Target, a bacterial toxin (possibly a single domain of it): MDYYKWNKEKNERLKTERGISFEQLTMHVERGDLLDIVTHSNQSKYPNQQVLVVEINNYVYLVPFIENENGKFLKTIIPSRKATRNYLGGKNGKNDTR

Starting binder, a nanobody of 117 residues: EVQLVESGGGLVQTGGSLRLSCTASGSSFKRYAMGWYRQVPGTQYELVAGITSSGRTRYEDSVKGRFTISRDNAKNTLYLQMNSLKPEDTGMYYCAGANPRLLRKSWGQGTQVTVSS

The predicted pose of the binder on its target:
Amino acid sequence: MDYYKWNKEKNERLKTERGISFEQLTMHVERGDLLDIVTHSNQSKYPNQQVLVVEINNYVYLVPFIENENGKFLKTIIPSRKATRNYLGGKNGKNDTR
Amino acid sequence: EVQLVESGGGLVQTGGSLRLSCTASGSSFKRYAMGWYRQVPGTQYELVAGITSSGRTRYEDSVKGRFTISRDNAKNTLYLQMNSLKPEDTGMYYCAGANPRLLRKSWGQGTQVTVSS
């Protein structure tokens, strides 16, 4: 993907604090683990932002991003218990509900 | 960048079946995460069923066991088999696809499903 962008310092903090990186996240998107793209639920705080919904190792991550003339800027990677339940809970056909 | 066209809607009696189709043109359909959404007038859009590019599926609880989402990548077509239809399933059904390269969601224009008593 030619135009993913992110803050390099934020990426290093994600690696150190959460064990995940934008490179790993985008690799999963390209491998078919993108589940959805949604509008950010908090429009008053994050107007016009969209969110990638991505599965990594049976857990769901939310990745807020914006689009500008330089491409797609990925802001952070948020592990989400609620999104994991909503997208993978009782219907992740392989592992969750039997 | 992808154009989506739904078909297969119509009027059906309670307990009946319909099969919706969504044909994609333009980009590589096989890479998209695809879904069916519906809107009953005066309500918000709801995801009915989704299928990833790898073929993993999910369903809204109210349709589980009655609806089946599938895809045929050779024909660039997404399907929704709807069995045991109820009046509550009445609504406009939309096909949508999330492009993993452009990070954009494309929508069809919808097909009407009406379930009579």

The site spanned the target's strand residues L35 to V38, E55, F65, E67 and K72, with neighbouring loops and helices. Initially, the binder's CDR2 lay against target L35, E55, Y87 and L88, while CDR3 reached from target V29 and D36 to E67 and K72. All structures and outcomes here were computed, and no affinity was measured. Mutations always refer to the binder, and numbering is sequential along each chain rather than by an antibody scheme.

## Design 1

T52R replaced a CDR2 threonine resting on target L35, and L103T a CDR3 leucine nestled among target Y4, L52, F65 and K72. The pair was predicted to be beneficial and became the running best. In a shifted pose, binder R52 kept the L35 contact and formed salt bridges with target D33 and E55, while binder T103 hydrogen-bonded to target E67. Binder R31 gained a bridge to target E30, and binder R104 lost its bridge to E67. Both new side chains plausibly suited this acidic surface, but neither was tested alone.

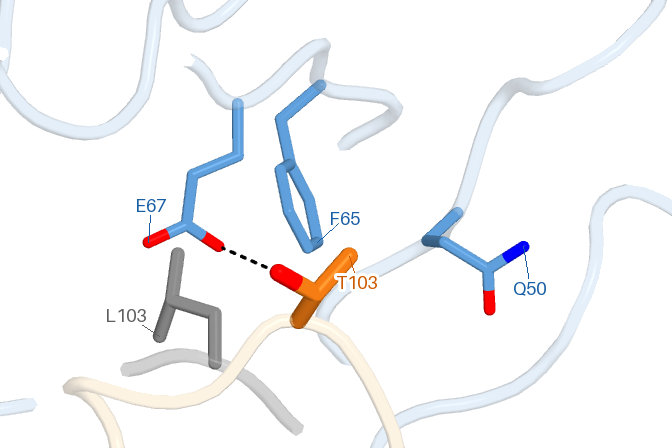
L103T beside target Q50, F65 and E67, with the old side chain gray, the new one orange and target residues blue. Only one of the repeated predictions is pictured each time, with dashes for its possible hydrogen bonds; some don't hold up in repeat predictions, and the text doesn't count them.

## Design 2

R52H exchanged the arginine bridging target D33 and E55. This was predicted to be strongly deleterious, and the binder could not be placed reliably. Histidine, shorter and mostly uncharged, probably could not sustain those bridges.

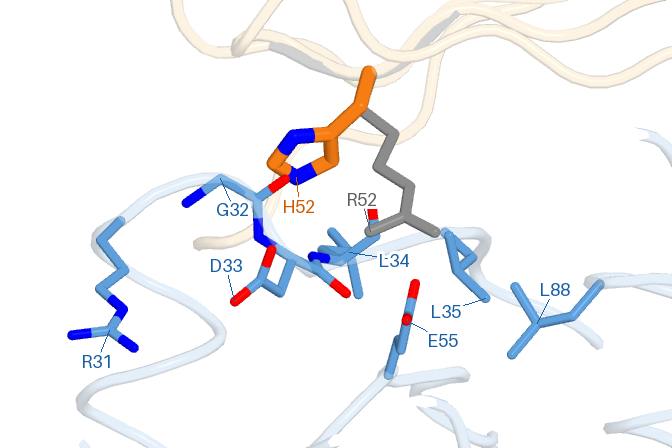
R52H near target D33, L35 and E55.

## Design 3

S53R and S54T changed serines that grazed target G32, and R58N an arginine lying on target Y87. K105L removed a lysine that bridged target D36 and hydrogen-bonded to the I37 backbone. The prediction was strongly deleterious, with no dependable pose. Leucine cannot pair with aspartate, although any of the four changes could have contributed.

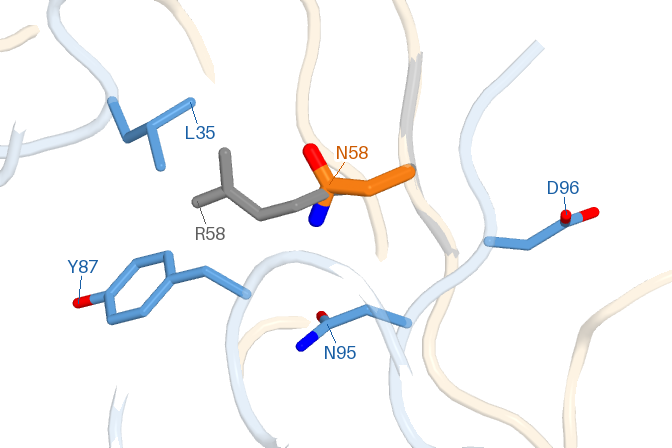
R58N near target L35 and Y87.

## Design 4

In CDR1, R31K altered the partner of target E30, and A33M enlarged an alanine in slight contact with target L34 and L35. Together they were predicted to be deleterious. Methionine settled against target L35 and D36, but lysine found no lasting partner. Preserving charge did not preserve the bridge, perhaps because lysine has less reach.

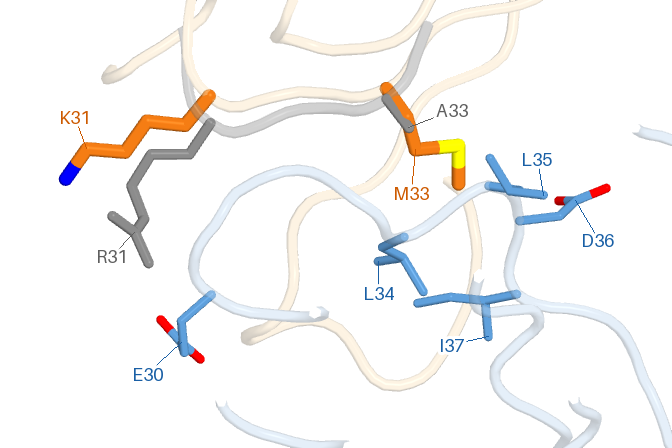
A33M and R31K with target E30, L35 and D36.

## Design 5

A33L enlarged the same alanine beside target L34 and L35, while T103F replaced the threonine bonded to target E67. A deleterious effect was predicted. Binder L33 met both leucines, and F103 entered the target's Y4, L52, F65, K72 and L74 patch. However, the pose shifted, binder R31 lost target E30, and binder P100 lost target L34 and K72. The added hydrophobic contact apparently did not repay these losses.

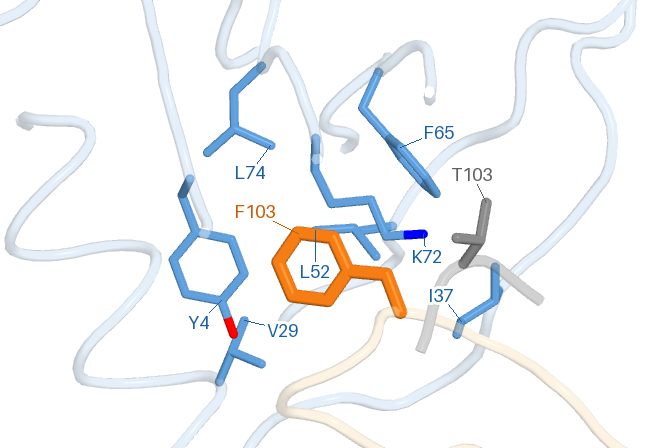
T103F among target Y4, L52, F65, K72 and L74.

## Design 6

R52Q removed the charge facing target D33 and E55, and R101I replaced an arginine engaging target Y3 and E30. N99Q and R104N changed residues that only brushed target I37 and, respectively, L34 and Q50. The set was predicted to be strongly deleterious, leaving the binding geometry uncertain. Withdrawing three positive charges from an acidic site was a likely cause.

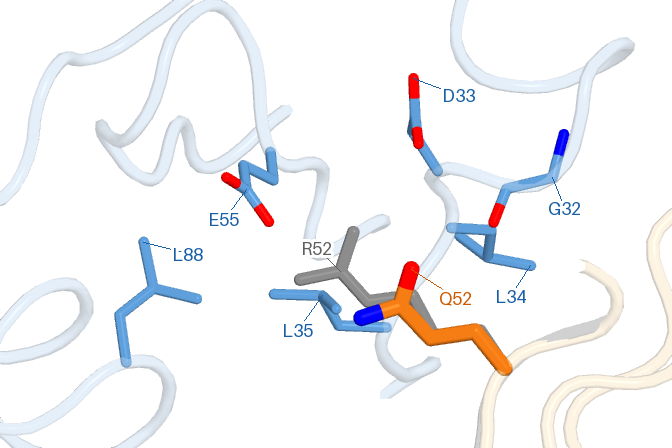
R52Q near target D33, L35 and E55.

## Design 7

S54I and R104V put branched hydrophobic side chains at lightly engaged positions, the first beside target G32 and the second beside target I37 and Q50. This combination was predicted to be strongly deleterious and gave no reliable complex. The sparse original contacts did not explain so large an effect.

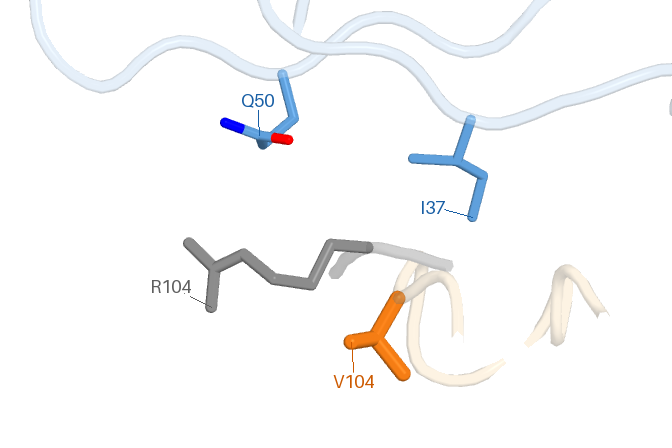
R104V beside target I37 and Q50.

## Design 8

Y59N changed a tyrosine skimming target D96, and P100E a proline that met target V29 and L34 and hydrogen-bonded through its backbone to K72. R101W and K105Q replaced the partners of target E30 and D36. The predicted effect was strongly deleterious, and no trustworthy pose emerged. Two salt bridges had become impossible, and glutamate probably suited the proline's hydrophobic surroundings poorly.

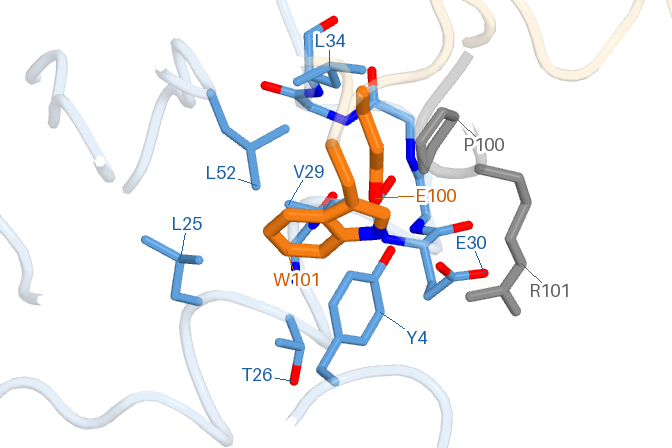
R101W and P100E near target V29, E30 and L34.

## Design 9

S28D and K30S altered residues without stable target contacts. R52T restored threonine opposite target D33 and E55, and A98V enlarged an alanine against target D36 and I37. These were predicted to be strongly deleterious. Valine added contact with target L34, but threonine only grazed target G32 and L35. The pose moved, and binder R101 lost its bridge to target E30. Losing bridges in both loops probably outweighed the extra packing.

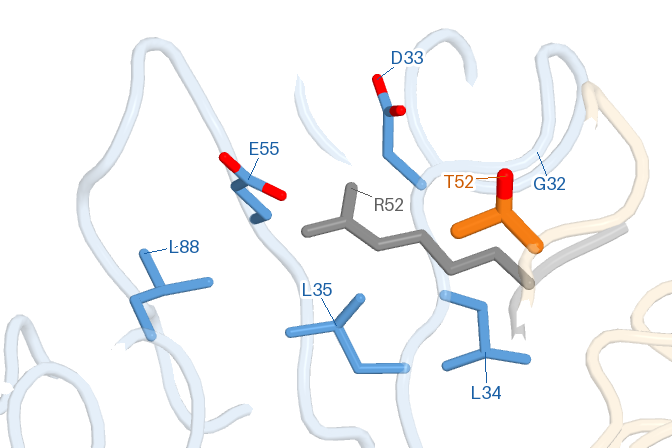
R52T with target G32, D33, L35 and E55.

## Design 10

S53D changed a serine near target G32, R56L a partner of target E55, and T57V a residue without a steady contact. K105R replaced the lysine holding target D36 and I37. Again the prediction was strongly deleterious. In the displaced pose, binder R105 kept the D36 bridge but not the I37 hydrogen bond, and binder L56 merely brushed target K91. Making CDR2 more negative beside target D33 and E55 may also have hurt.

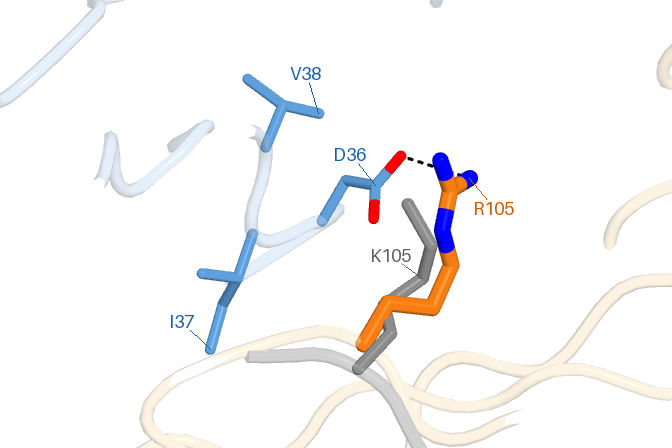
K105R beside target D36, I37 and V38.

## Design 11

R31K and T103G changed the partners of target E30 and E67, while S54R and N99L altered marginal contacts with target G32 and with L34 and I37. The four were predicted to be strongly deleterious, with the binder's position unresolved. Glycine lacks threonine's hydroxyl and may have loosened CDR3, but its share could not be separated.

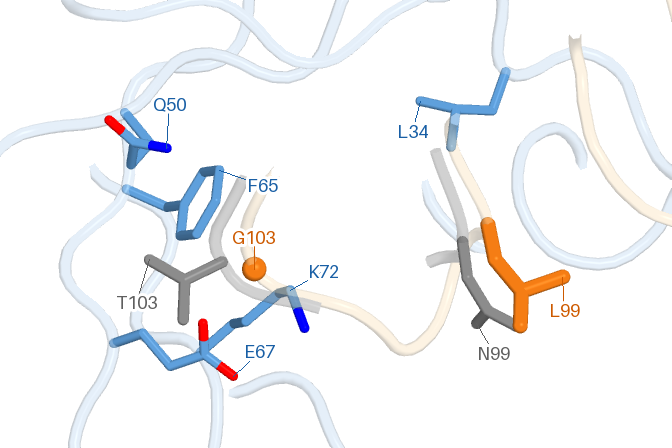
T103G and N99L near target L34, E67 and K72.

## Design 12

R58Q alone replaced the arginine lying on target Y87. It was predicted to be beneficial and became the running best. Glutamine touched both target L35 and Y87, binder L47 gained contact with Y87, and binder R52 settled against target G32 and D33. With R52 and R56 already serving target E55, a smaller, neutral residue may have let CDR2 sit closer.

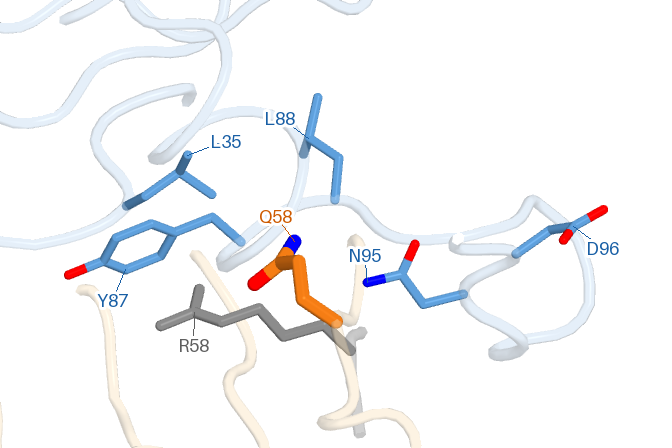
R58Q beside target L35, Y87 and L88.

## Design 13

Y59I changed a tyrosine that now had no consistent target contact. The mutation was predicted to be neutral and was not retained. Isoleucine found no partner either, suggesting that this position contributed little.

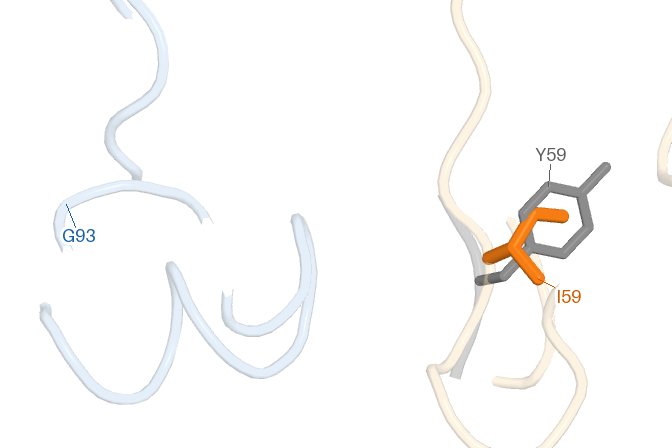
Y59I near target G93.

## Design 14

R101H replaced the arginine engaging target Y3 and E30, and R104L the one resting on target Q50. The pair was predicted to be strongly deleterious, and no credible placement was found. Weaker attraction to the acidic surface was a plausible reason, though neither change was isolated.

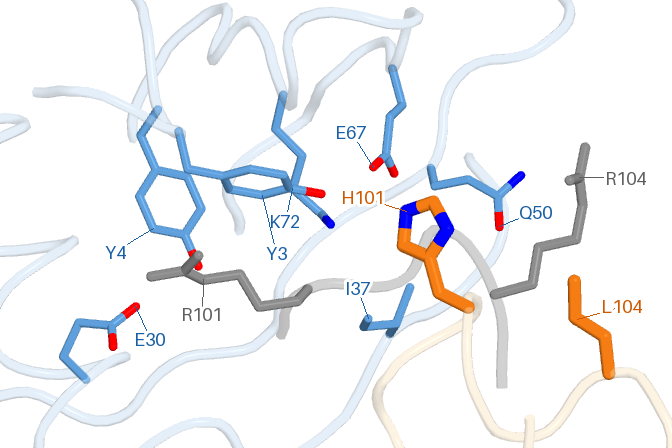
R101H and R104L near target Y3, E30 and Q50.

## Design 15

R52P removed the bridges to target D33 and E55, and S53A changed a serine grazing target G32. Q58R restored arginine beside target L35 and Y87, while L102E altered a residue whose backbone bonded to target K72. The combination was predicted to be beneficial and became the running best. Binder P52 lay on target L35 and A53 on target G32. Binder R58 now bridged target E55 and contacted Y87 and L88, binder R56 gained a hydrogen bond to target N58, and binder E102 kept the backbone bond. R58 appeared to take over part of R52's role, while proline may have steadied the loop.

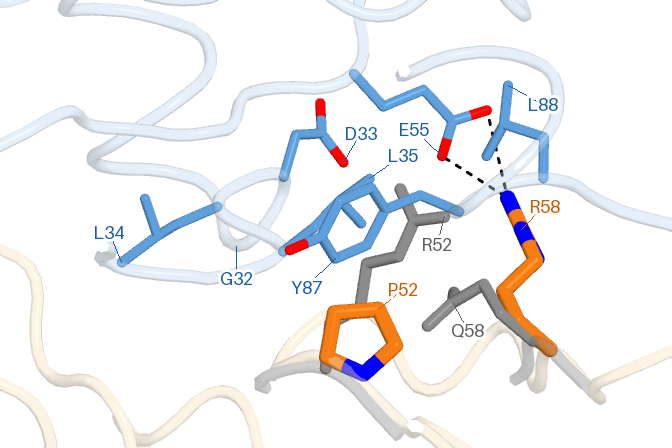
R52P and Q58R with target L35, E55, Y87 and L88.

## Design 16

P52R and R58P swapped the residues on target L35 and on target E55, Y87 and L88. P100V changed the proline against target V29 and L34, and E102S the residue bonded to target K72. A strongly deleterious outcome was predicted, without a settled pose. Arginine had worked at 52 before, so suspicion fell on the other changes, particularly proline distorting the backbone at 58.

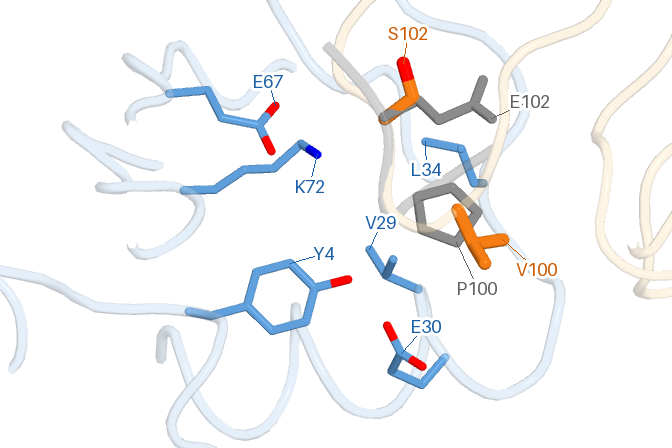
P100V and E102S near target V29, L34 and K72.

## Design 17

R58N removed a bridge to target E55, and P100F enlarged the residue against target V29 and L34. T103Q and R104E changed the partners of target E67 and Q50. These were predicted to be strongly deleterious, and the complex could not be modelled with confidence. Crowding at 100 and added negative charge were both possible causes.

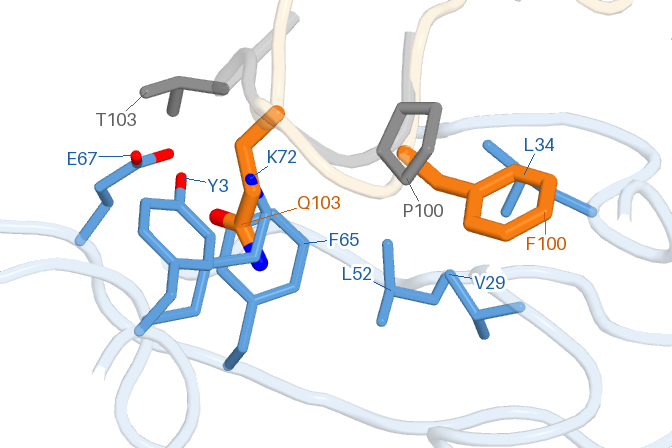
P100F and T103Q near target V29, L34 and E67.

## The resulting interface

Design 15 was the overall best, differing from the start by T52P, S53A, L102E and L103T. Its interface was confidently modelled and predicted to be much improved.

Final sequence: EVQLVESGGGLVQTGGSLRLSCTASGSSFKRYAMGWYRQVPGTQYELVAGIPASGRTRYEDSVKGRFTISRDNAKNTLYLQMNSLKPEDTGMYYCAGANPRETRKSWGQGTQVTVSS

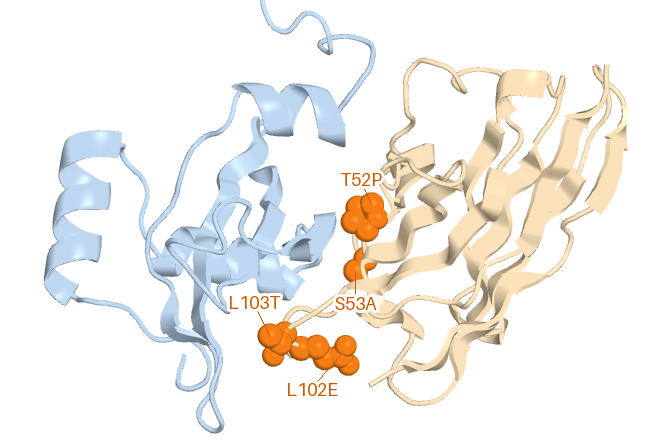
The final complex, with the target pale blue, the binder pale orange and side chains differing from the start as orange spheres.

The predictions favored a binder that met the target's acidic residues with long, positive side chains: R31 and R101 for target E30, K105 for target D36, and R56 for target E55. A second arginine for E55 could come from binder position 52 (with glutamine preferred at 58) or from position 58 (with proline at 52). Compact binder residues, A33, A98 and P100, suited the hydrophobic surface of target V29, L34, L35 and I37, and binder T103 supplied hydrogen bonds to target E67.

The predictions disfavored removing these charges without compensation, adding bulk at binder positions 33, 100 or 103, and replacing binder R104. Most of this evidence came from combined mutations, so it supported the overall pattern more firmly than any single substitution.